# Editing a nanobody against a YraN family protein

The site on this target, a YraN family protein from Reinekea, mixes greasy and aromatic side chains with charged and polar ones. A binder has to cover the former without stripping water from the latter and leaving them unpaired. All structures and outcomes here are model predictions, untested by experiment.

Target sequence: MTSGHLQTGSASEDIALAHLEEHGLILVDKNVRFKAGEIDLICLDGKELVFVEVRFRKDERFGRAAETVTRAKQRKVIKAAALFLQSNRQWENHIMRFDVIGMNSHHEIEWIKGAFLATV

Starting nanobody: EVQLVESGGGTVQPGGSLRLSCEVSGTGFGIIRLGWDRQAPGKQRELVATITGKGYIRYADSVKGRFAISRDKDKNTVYLEMNNLKPEDTAVYYCDVVYIDLETSDVDRSWGQGTQVTVSS

Modelled complex:
């Protein structure tokens, strides 16, 4: 039996982070919460500051995990990113990017870079 | 501008303990991540442990439960407490810093000169 991390949100985030780090990204912060929204992972990819939403799906019949991030959730993540930047002005000149990591019960990872844009 | 000074390496018997230190100095930067890499003879350098500015810690699987990374916020110093050392832990250990230049917003990464750890009977 593997550890007690049986497909929990925390376990999914740790697996996602390991994958991102294998591809050269550097963790800045994780589990950043504001009243208006939250961000699962914040990473650096070169000169880009990347806000990552981690999604776990057991059932893949109805599309990929990245496609399940609703407009409402996108707005919450975007709002949380804005609040993070207000408190962390050292990042104000970095290009922002919003990524989604989807994960299924077979531990297959789908990483969609630039999955959604900040408000237009 | 960022300067790294490692210390605390040495020779110990299997099962022994060592504590590594890395003092990070200089002005005009913010620390994003501190950590330790190691390189054994003839092997690729590997990341051993990291701690972020917010205190999030990660370890390589090979050292989990035996090594502990910590940071003294007042002195800008990162530590690696190594317990239950094994011959396979023999390597040069490098302090590893990711930082942001507060004037330019450029991000960079620096390593120290390294400190030797030898585990042998």
């Amino acid at each position: 039996m593997t550890s007690g991390h049986l497909q929990t949100g925390s376990a999914s985030e740790d697996i996602a982070l390991a994958h991102l780090e294998e591809h050269g990204l550097i963790l800045v912060d994780k589990n950043v919460r504001f009243k208006a929204g939250e961000i699962d992972l914040i990473c650096l990819d070169g000169k880009e500051l990347v806000f990552v939403e981690v999604r776990f799906r057991k059932d893949e019949r109805f599309g990929r995990a990245a496609e399940t991030v609703t407009r409402a959730k996108q707005r919450k993540v975007i709002k949380a990113a804005a609040l993070f930047l207000q408190s962390n002005r050292q990042w104000e000149n970095h290009i922002m990017r919003f990524d989604v990591i989807g994960m299924n019960s077979h531990h297959e990872i789908e990483w969609i870079k630039g999955a959604f844009l900040a408000t237009v | 501008e960022v300067q790294l000074v490692e210390s605390g390496g040495g020779t110990v018997q299997p099962g022994g303990s060592l504590r590594l230190s890395c003092e990070v100095s200089g002005t005009g930067f913010g620390i994003i991540r501190l950590g330790w890499d190691r390189q054994a003879p003839g092997k690729q350098r590997e990341l051993v442990a990291t701690i972020t500015g917010k205190g999030y810690i990660r370890y390589a699987d090979s050292v989990k439960g035996r090594f502990a990374i910590s940071r003294d916020k007042d002195k800008n110093t990162v530590y690696l407490e190594m317990n239950n050392l094994k011959p396979e832990d023999t390597a040069v250990y490098y302090c590893d810093v990711v930082y942001i230049d507060l004037e330019t917003s450029d991000v960079d990464r620096s390593w120290g000169q390294g400190t030797q750890v030898t585990v042998s009977s």

Numbering runs sequentially along each chain, not by an antibody scheme. All edits were in the binder's loops, CDR1 to CDR3. The starting design could not be placed confidently on the target.

## I32→Y

I32, in CDR1, had no established contacts. Carrying I32→Y, the nanobody was predicted to bind more weakly than the start. It remained unplaced, so no contacts explained the loss.

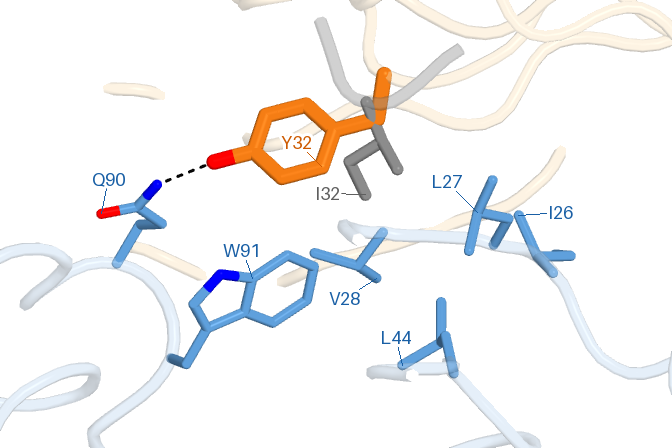
I32→Y near target V28, L44 and W91, with the old side chain gray, the new one orange and target residues blue. Only one of the repeated predictions is pictured each time, with dashes for its possible hydrogen bonds; the description keeps to bonds found in a majority of the models.

## L102→I and S105→P

Neither CDR3 residue had a known partner. The L102→I and S105→P changes seemed to hurt predicted binding. Proline restricts a loop's backbone, but without a reliable pose or separate mutants, neither edit could be blamed.

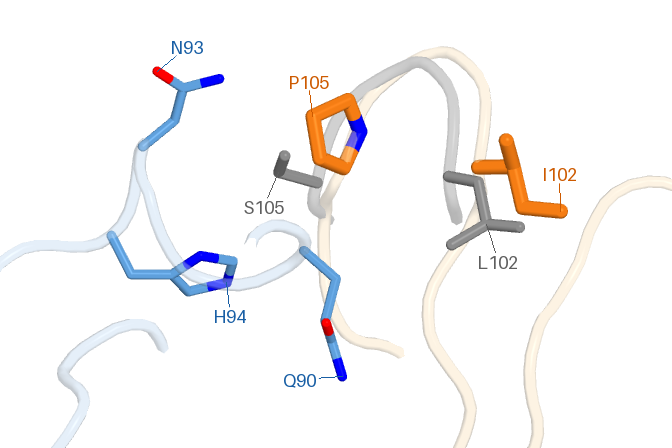
L102→I and S105→P near target Q90, N93 and H94.

## Y56→W

Y56, in CDR2, likewise lacked defined contacts. With Y56→W, modelled binding improved over the start, and the edit was kept. The nanobody now had a credible pose, with W56 resting against target L27 and K30 and hydrogen-bonding to D29. The indole probably helped by combining a broad face with a hydrogen-bond donor.

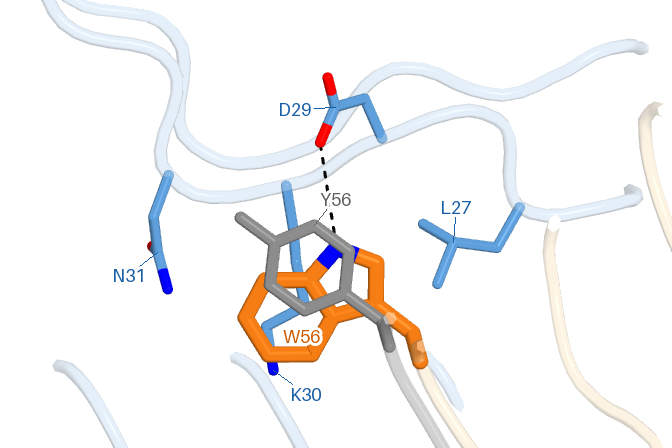
Y56→W with target L27, D29 and K30.

## R58→K

R58, in CDR2, lay against target L17 and formed a salt bridge with E21. For the R58→K mutant, predicted binding was far worse than for the best design so far. The pose became uncertain, suggesting that positive charge alone was insufficient.

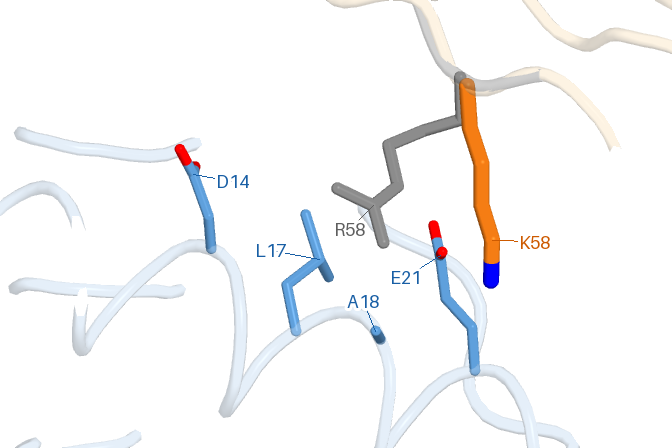
R58→K laid onto the earlier pose, with target L17 and E21.

## R58→H

Histidine next replaced the same arginine beside target L17 and E21. With R58→H, computed affinity diminished sharply. No dependable pose emerged; short and mostly neutral, histidine probably could not sustain the salt bridge. R58 stayed.

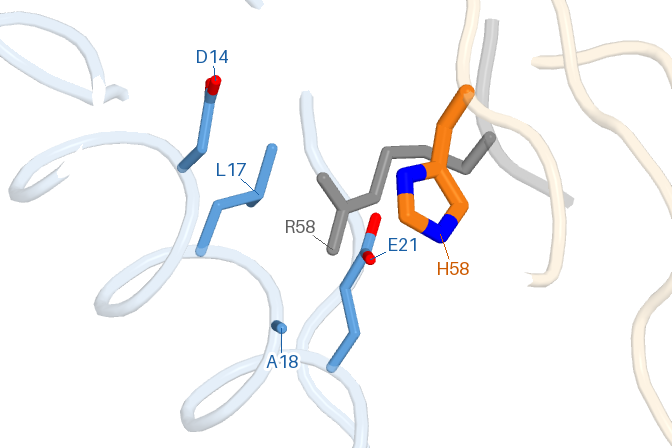
R58→H with target L17 and E21.

## I100→W

I100, in CDR3, touched target Q90 and W91. Once the binder acquired I100→W, the complex was expected to be less stable. This mutant could not be placed reliably, perhaps because tryptophan was too bulky, and was dropped.

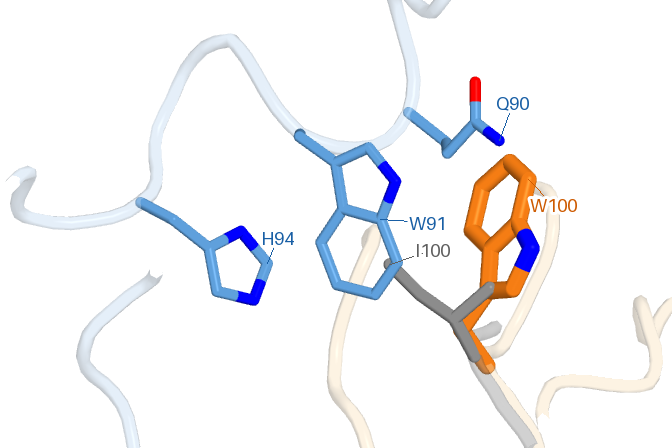
I100→W with target Q90, W91 and H94.

## G30→S and K54→H

G30, in CDR1, had no consistent partner, while K54, in CDR2, touched target D29. Carrying G30→S and K54→H, the nanobody was predicted to bind more strongly and became the best design so far.

S30 met target Q90, while H54 touched target D29 and V32 and made a backbone hydrogen bond to D29. The pose shifted: binder I32 reached target V28, and binder R33 and T52 traded packing contacts for hydrogen bonds to the target's L27 backbone and D29, respectively. W56 lost its bond to D29. Either edit could have driven the gain.

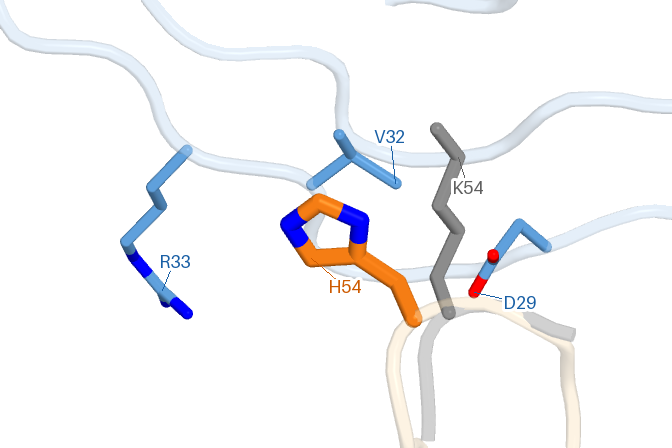
K54→H with target D29, V32 and R33, the old binder laid onto the new pose.

## R33→Y, H54→K and L102→Y

Binder R33, in CDR1, bonded to the backbone of target L27, H54 engaged target D29 and V32, and L102 grazed Q90. Together, R33→Y, H54→K and L102→Y seemed to hurt predicted binding badly and were discarded. No trustworthy pose remained. Lost hydrogen bonds were a plausible cause, though no edit was isolated.

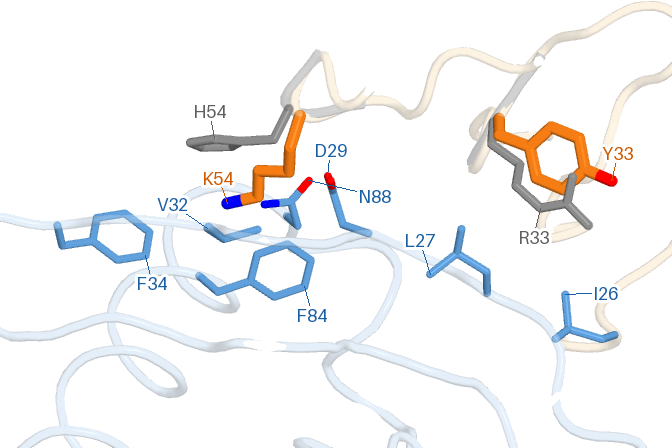
R33→Y and H54→K laid onto the earlier pose, with target I26, L27 and D29.

## R58→K in the shifted pose

Binder R58 still paired with target E21. With R58→K, modelled binding deteriorated relative to the best design so far. Lysine found no lasting partner, and W56 lost contact with target L17. Arginine was retained; its longer reach and forked tip probably suited E21 better.

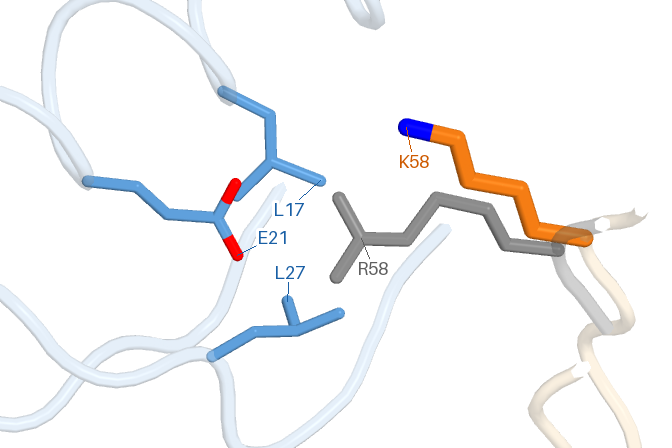
R58→K with target L17, E21 and L27.

## W56→H

W56 lay against target L17, L27 and K30. For the W56→H mutant, the interface was predicted to bind far worse, and W56 stayed. Placement became uncertain, perhaps because this version of the binder relied on the larger ring's packing.

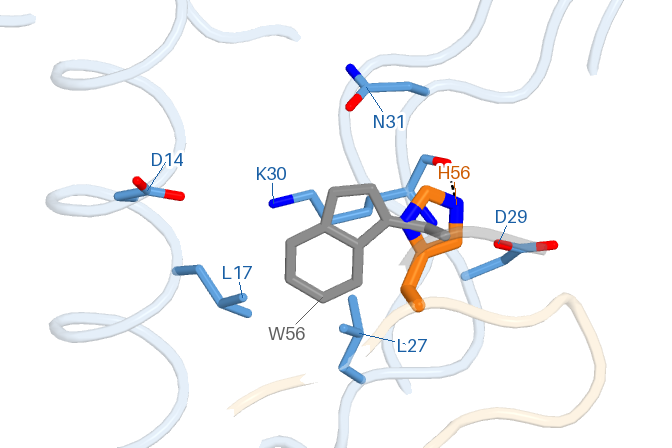
W56→H with target L17, L27, D29 and K30.

## E103→T

E103, in CDR3, made no persistent target contact. With E103→T, computed affinity was roughly retained. Threonine also found no partner, which likely explained the indifference, and the edit was not adopted.

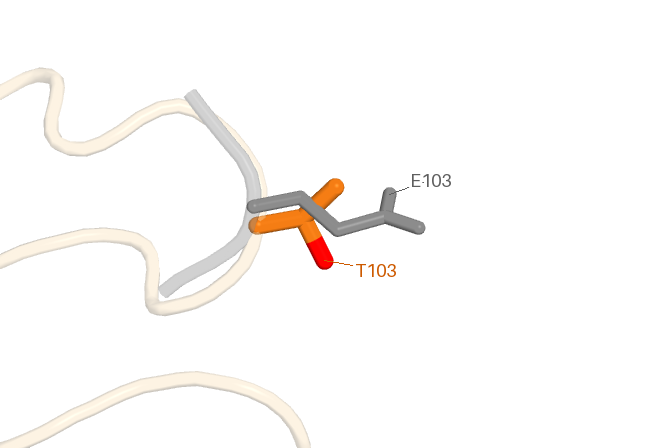
E103→T, with no target residue near enough to draw.

## L102→D

L102 only brushed target Q90. Once the binder acquired L102→D, the complex was expected to be about as stable as before. Aspartate lost that contact, suggesting it was worth little. Leucine stayed.

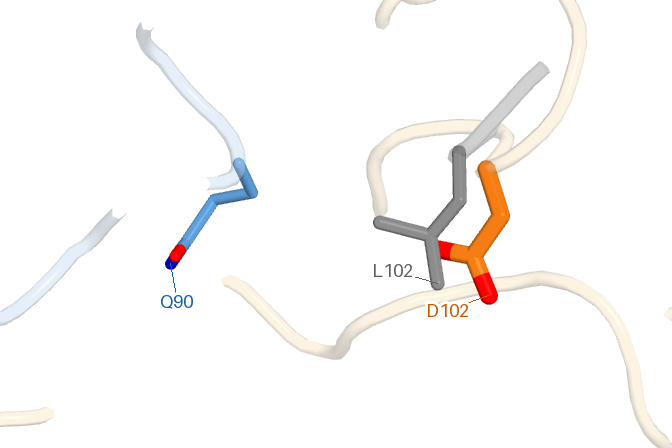
L102→D with target Q90.

## I32→V

Binder I32 sat against target V28 and W91. Carrying I32→V, the nanobody was a stronger predicted binder and became the best design so far. Valine touched the same residues, so the contacts did not explain the gain, though a smaller branched side chain may have fitted more easily.

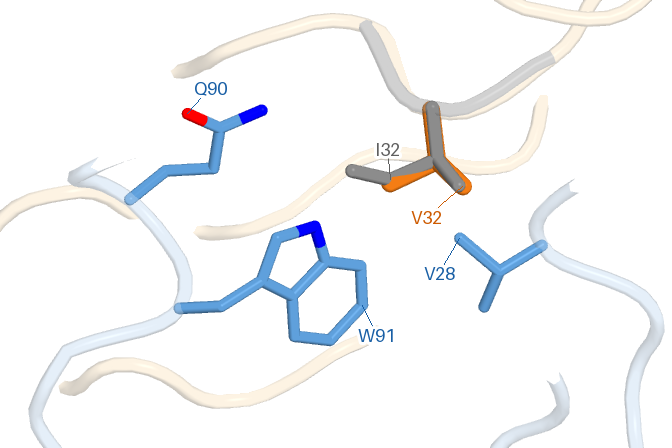
I32→V with target V28, Q90 and W91.

## W56→H, V107→I and D108→I

W56 covered target L17, L27 and K30. In CDR3, V107 touched target L44 and W91, while D108 had no regular partner. Together, W56→H, V107→I and D108→I seemed to help predicted binding, and all were kept.

H56 met target L27, D29 and K30 and hydrogen-bonded to D29. I107 kept valine's partners, and I108 found none. Binder R33 and T52 swapped their hydrogen bonds for contacts with target I26 and L27, respectively, and target V28 now touched H54 instead of binder V32.

W56→H alone had fared badly, so its effect apparently depended on context. Fuller packing by I107 may have compensated, but positions 32 and 108 had also changed.

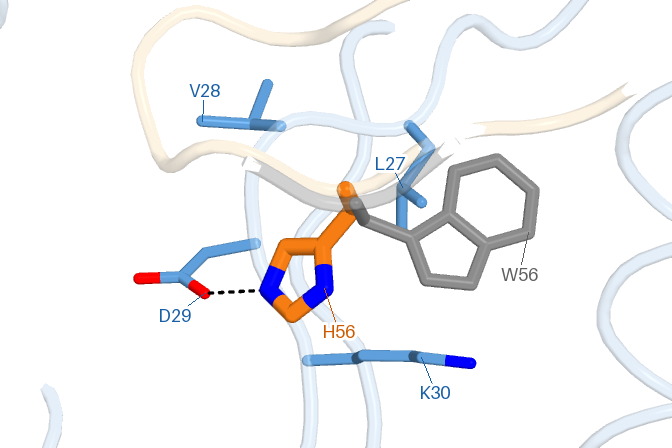
W56→H with target L27, V28, D29 and K30, the old binder laid onto the new pose.

## I100→N

I100 nestled against target Q90, W91 and H94. With I100→N, modelled binding deteriorated greatly, and the edit was rejected. Asparagine still touched W91 and hydrogen-bonded to H94 and the Q90 backbone, but binder S105 lost its backbone bond to H94. The new bonds probably could not repay the cost of burying a polar amide.

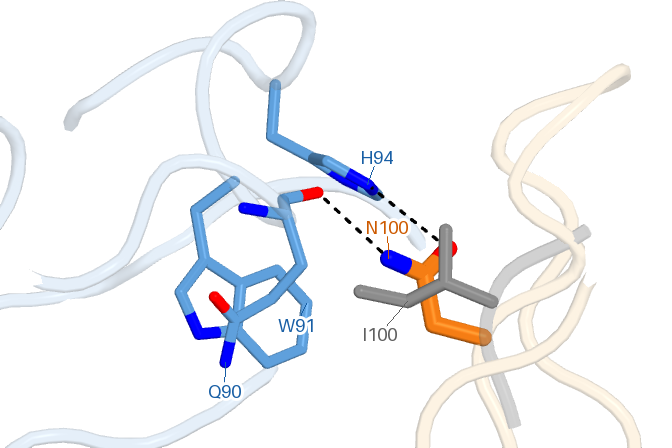
I100→N with target Q90, W91 and H94.

## S30→Y, I100→L and L102→M

All three original residues touched target Q90, with I100 also reaching W91 and H94. For the mutant with S30→Y, I100→L and L102→M, predicted binding was far worse, and none was kept. Those contacts survived and Y30 added a hydrogen bond to Q90, while binder V32 gained target L44 and H54 lost target F84. The contacts offered no clear explanation for so large a drop.

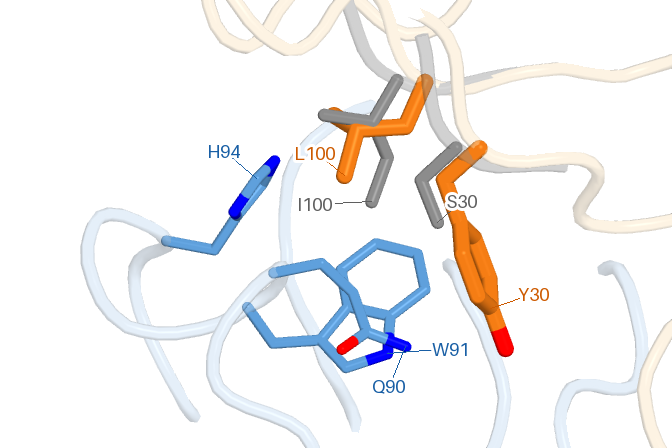
S30→Y and I100→L with target Q90, W91 and H94.

## V32→F, L102→Y and I107→H

Binder V32 touched target W91, L102 touched Q90, and I107 touched L44 and W91. With V32→F, L102→Y and I107→H, computed affinity diminished steeply versus the best design so far. No convincing pose survived. Crowding or added polarity around W91 may have been responsible, though the edits could not be separated.

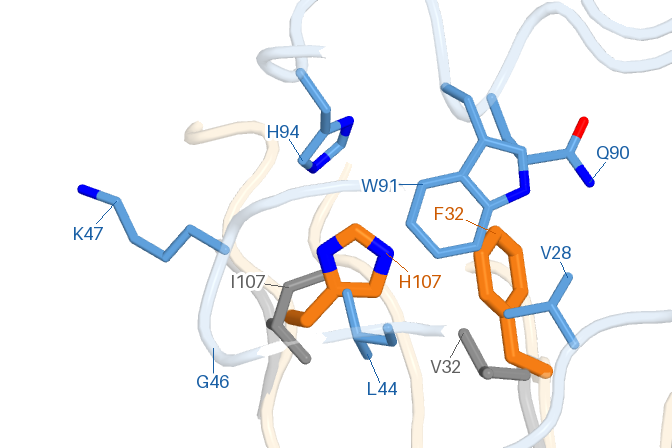
V32→F and I107→H laid onto the earlier pose, with target V28, L44 and W91.

## What this target wants from a binder

The best design overall carried G30→S, I32→V, K54→H, Y56→H (by way of tryptophan), V107→I and D108→I. It had a confidently modelled interface and was predicted to bind far better than the start.

Final sequence: EVQLVESGGGTVQPGGSLRLSCEVSGTGFSIVRLGWDRQAPGKQRELVATITGHGHIRYADSVKGRFAISRDKDKNTVYLEMNNLKPEDTAVYYCDVVYIDLETSDIIRSWGQGTQVTVSS

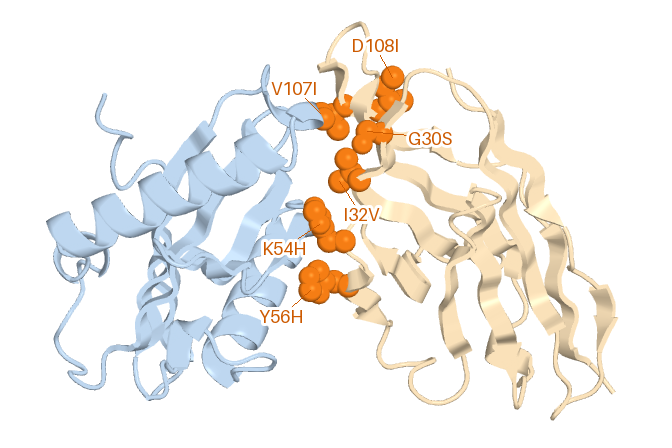
The final complex, with the target pale blue, the binder pale orange and side chains that differ from the start as orange spheres.

The predictions favored branched aliphatic side chains around target W91: binder V32, I100 and I107, the last also reaching target L44. Binder S30 and L102 flanked target Q90, S105 made a backbone hydrogen bond to target H94, and binder R33 and V98 covered target I26.

In CDR2, they favored arginine at 58, paired with target E21, and hydrogen-bonding rings at 54 and 56 beside target D29, with T52 against target L27. Tryptophan served at 56, whereas histidine was favored there only alongside other edits.

They disfavored lysine or histidine at 58, tryptophan or asparagine at 100, and the mutants with an aromatic residue at 32. Single edits at the peripheral positions 102 and 103 changed little, and extra hydrogen bonds did not by themselves ensure better predicted binding.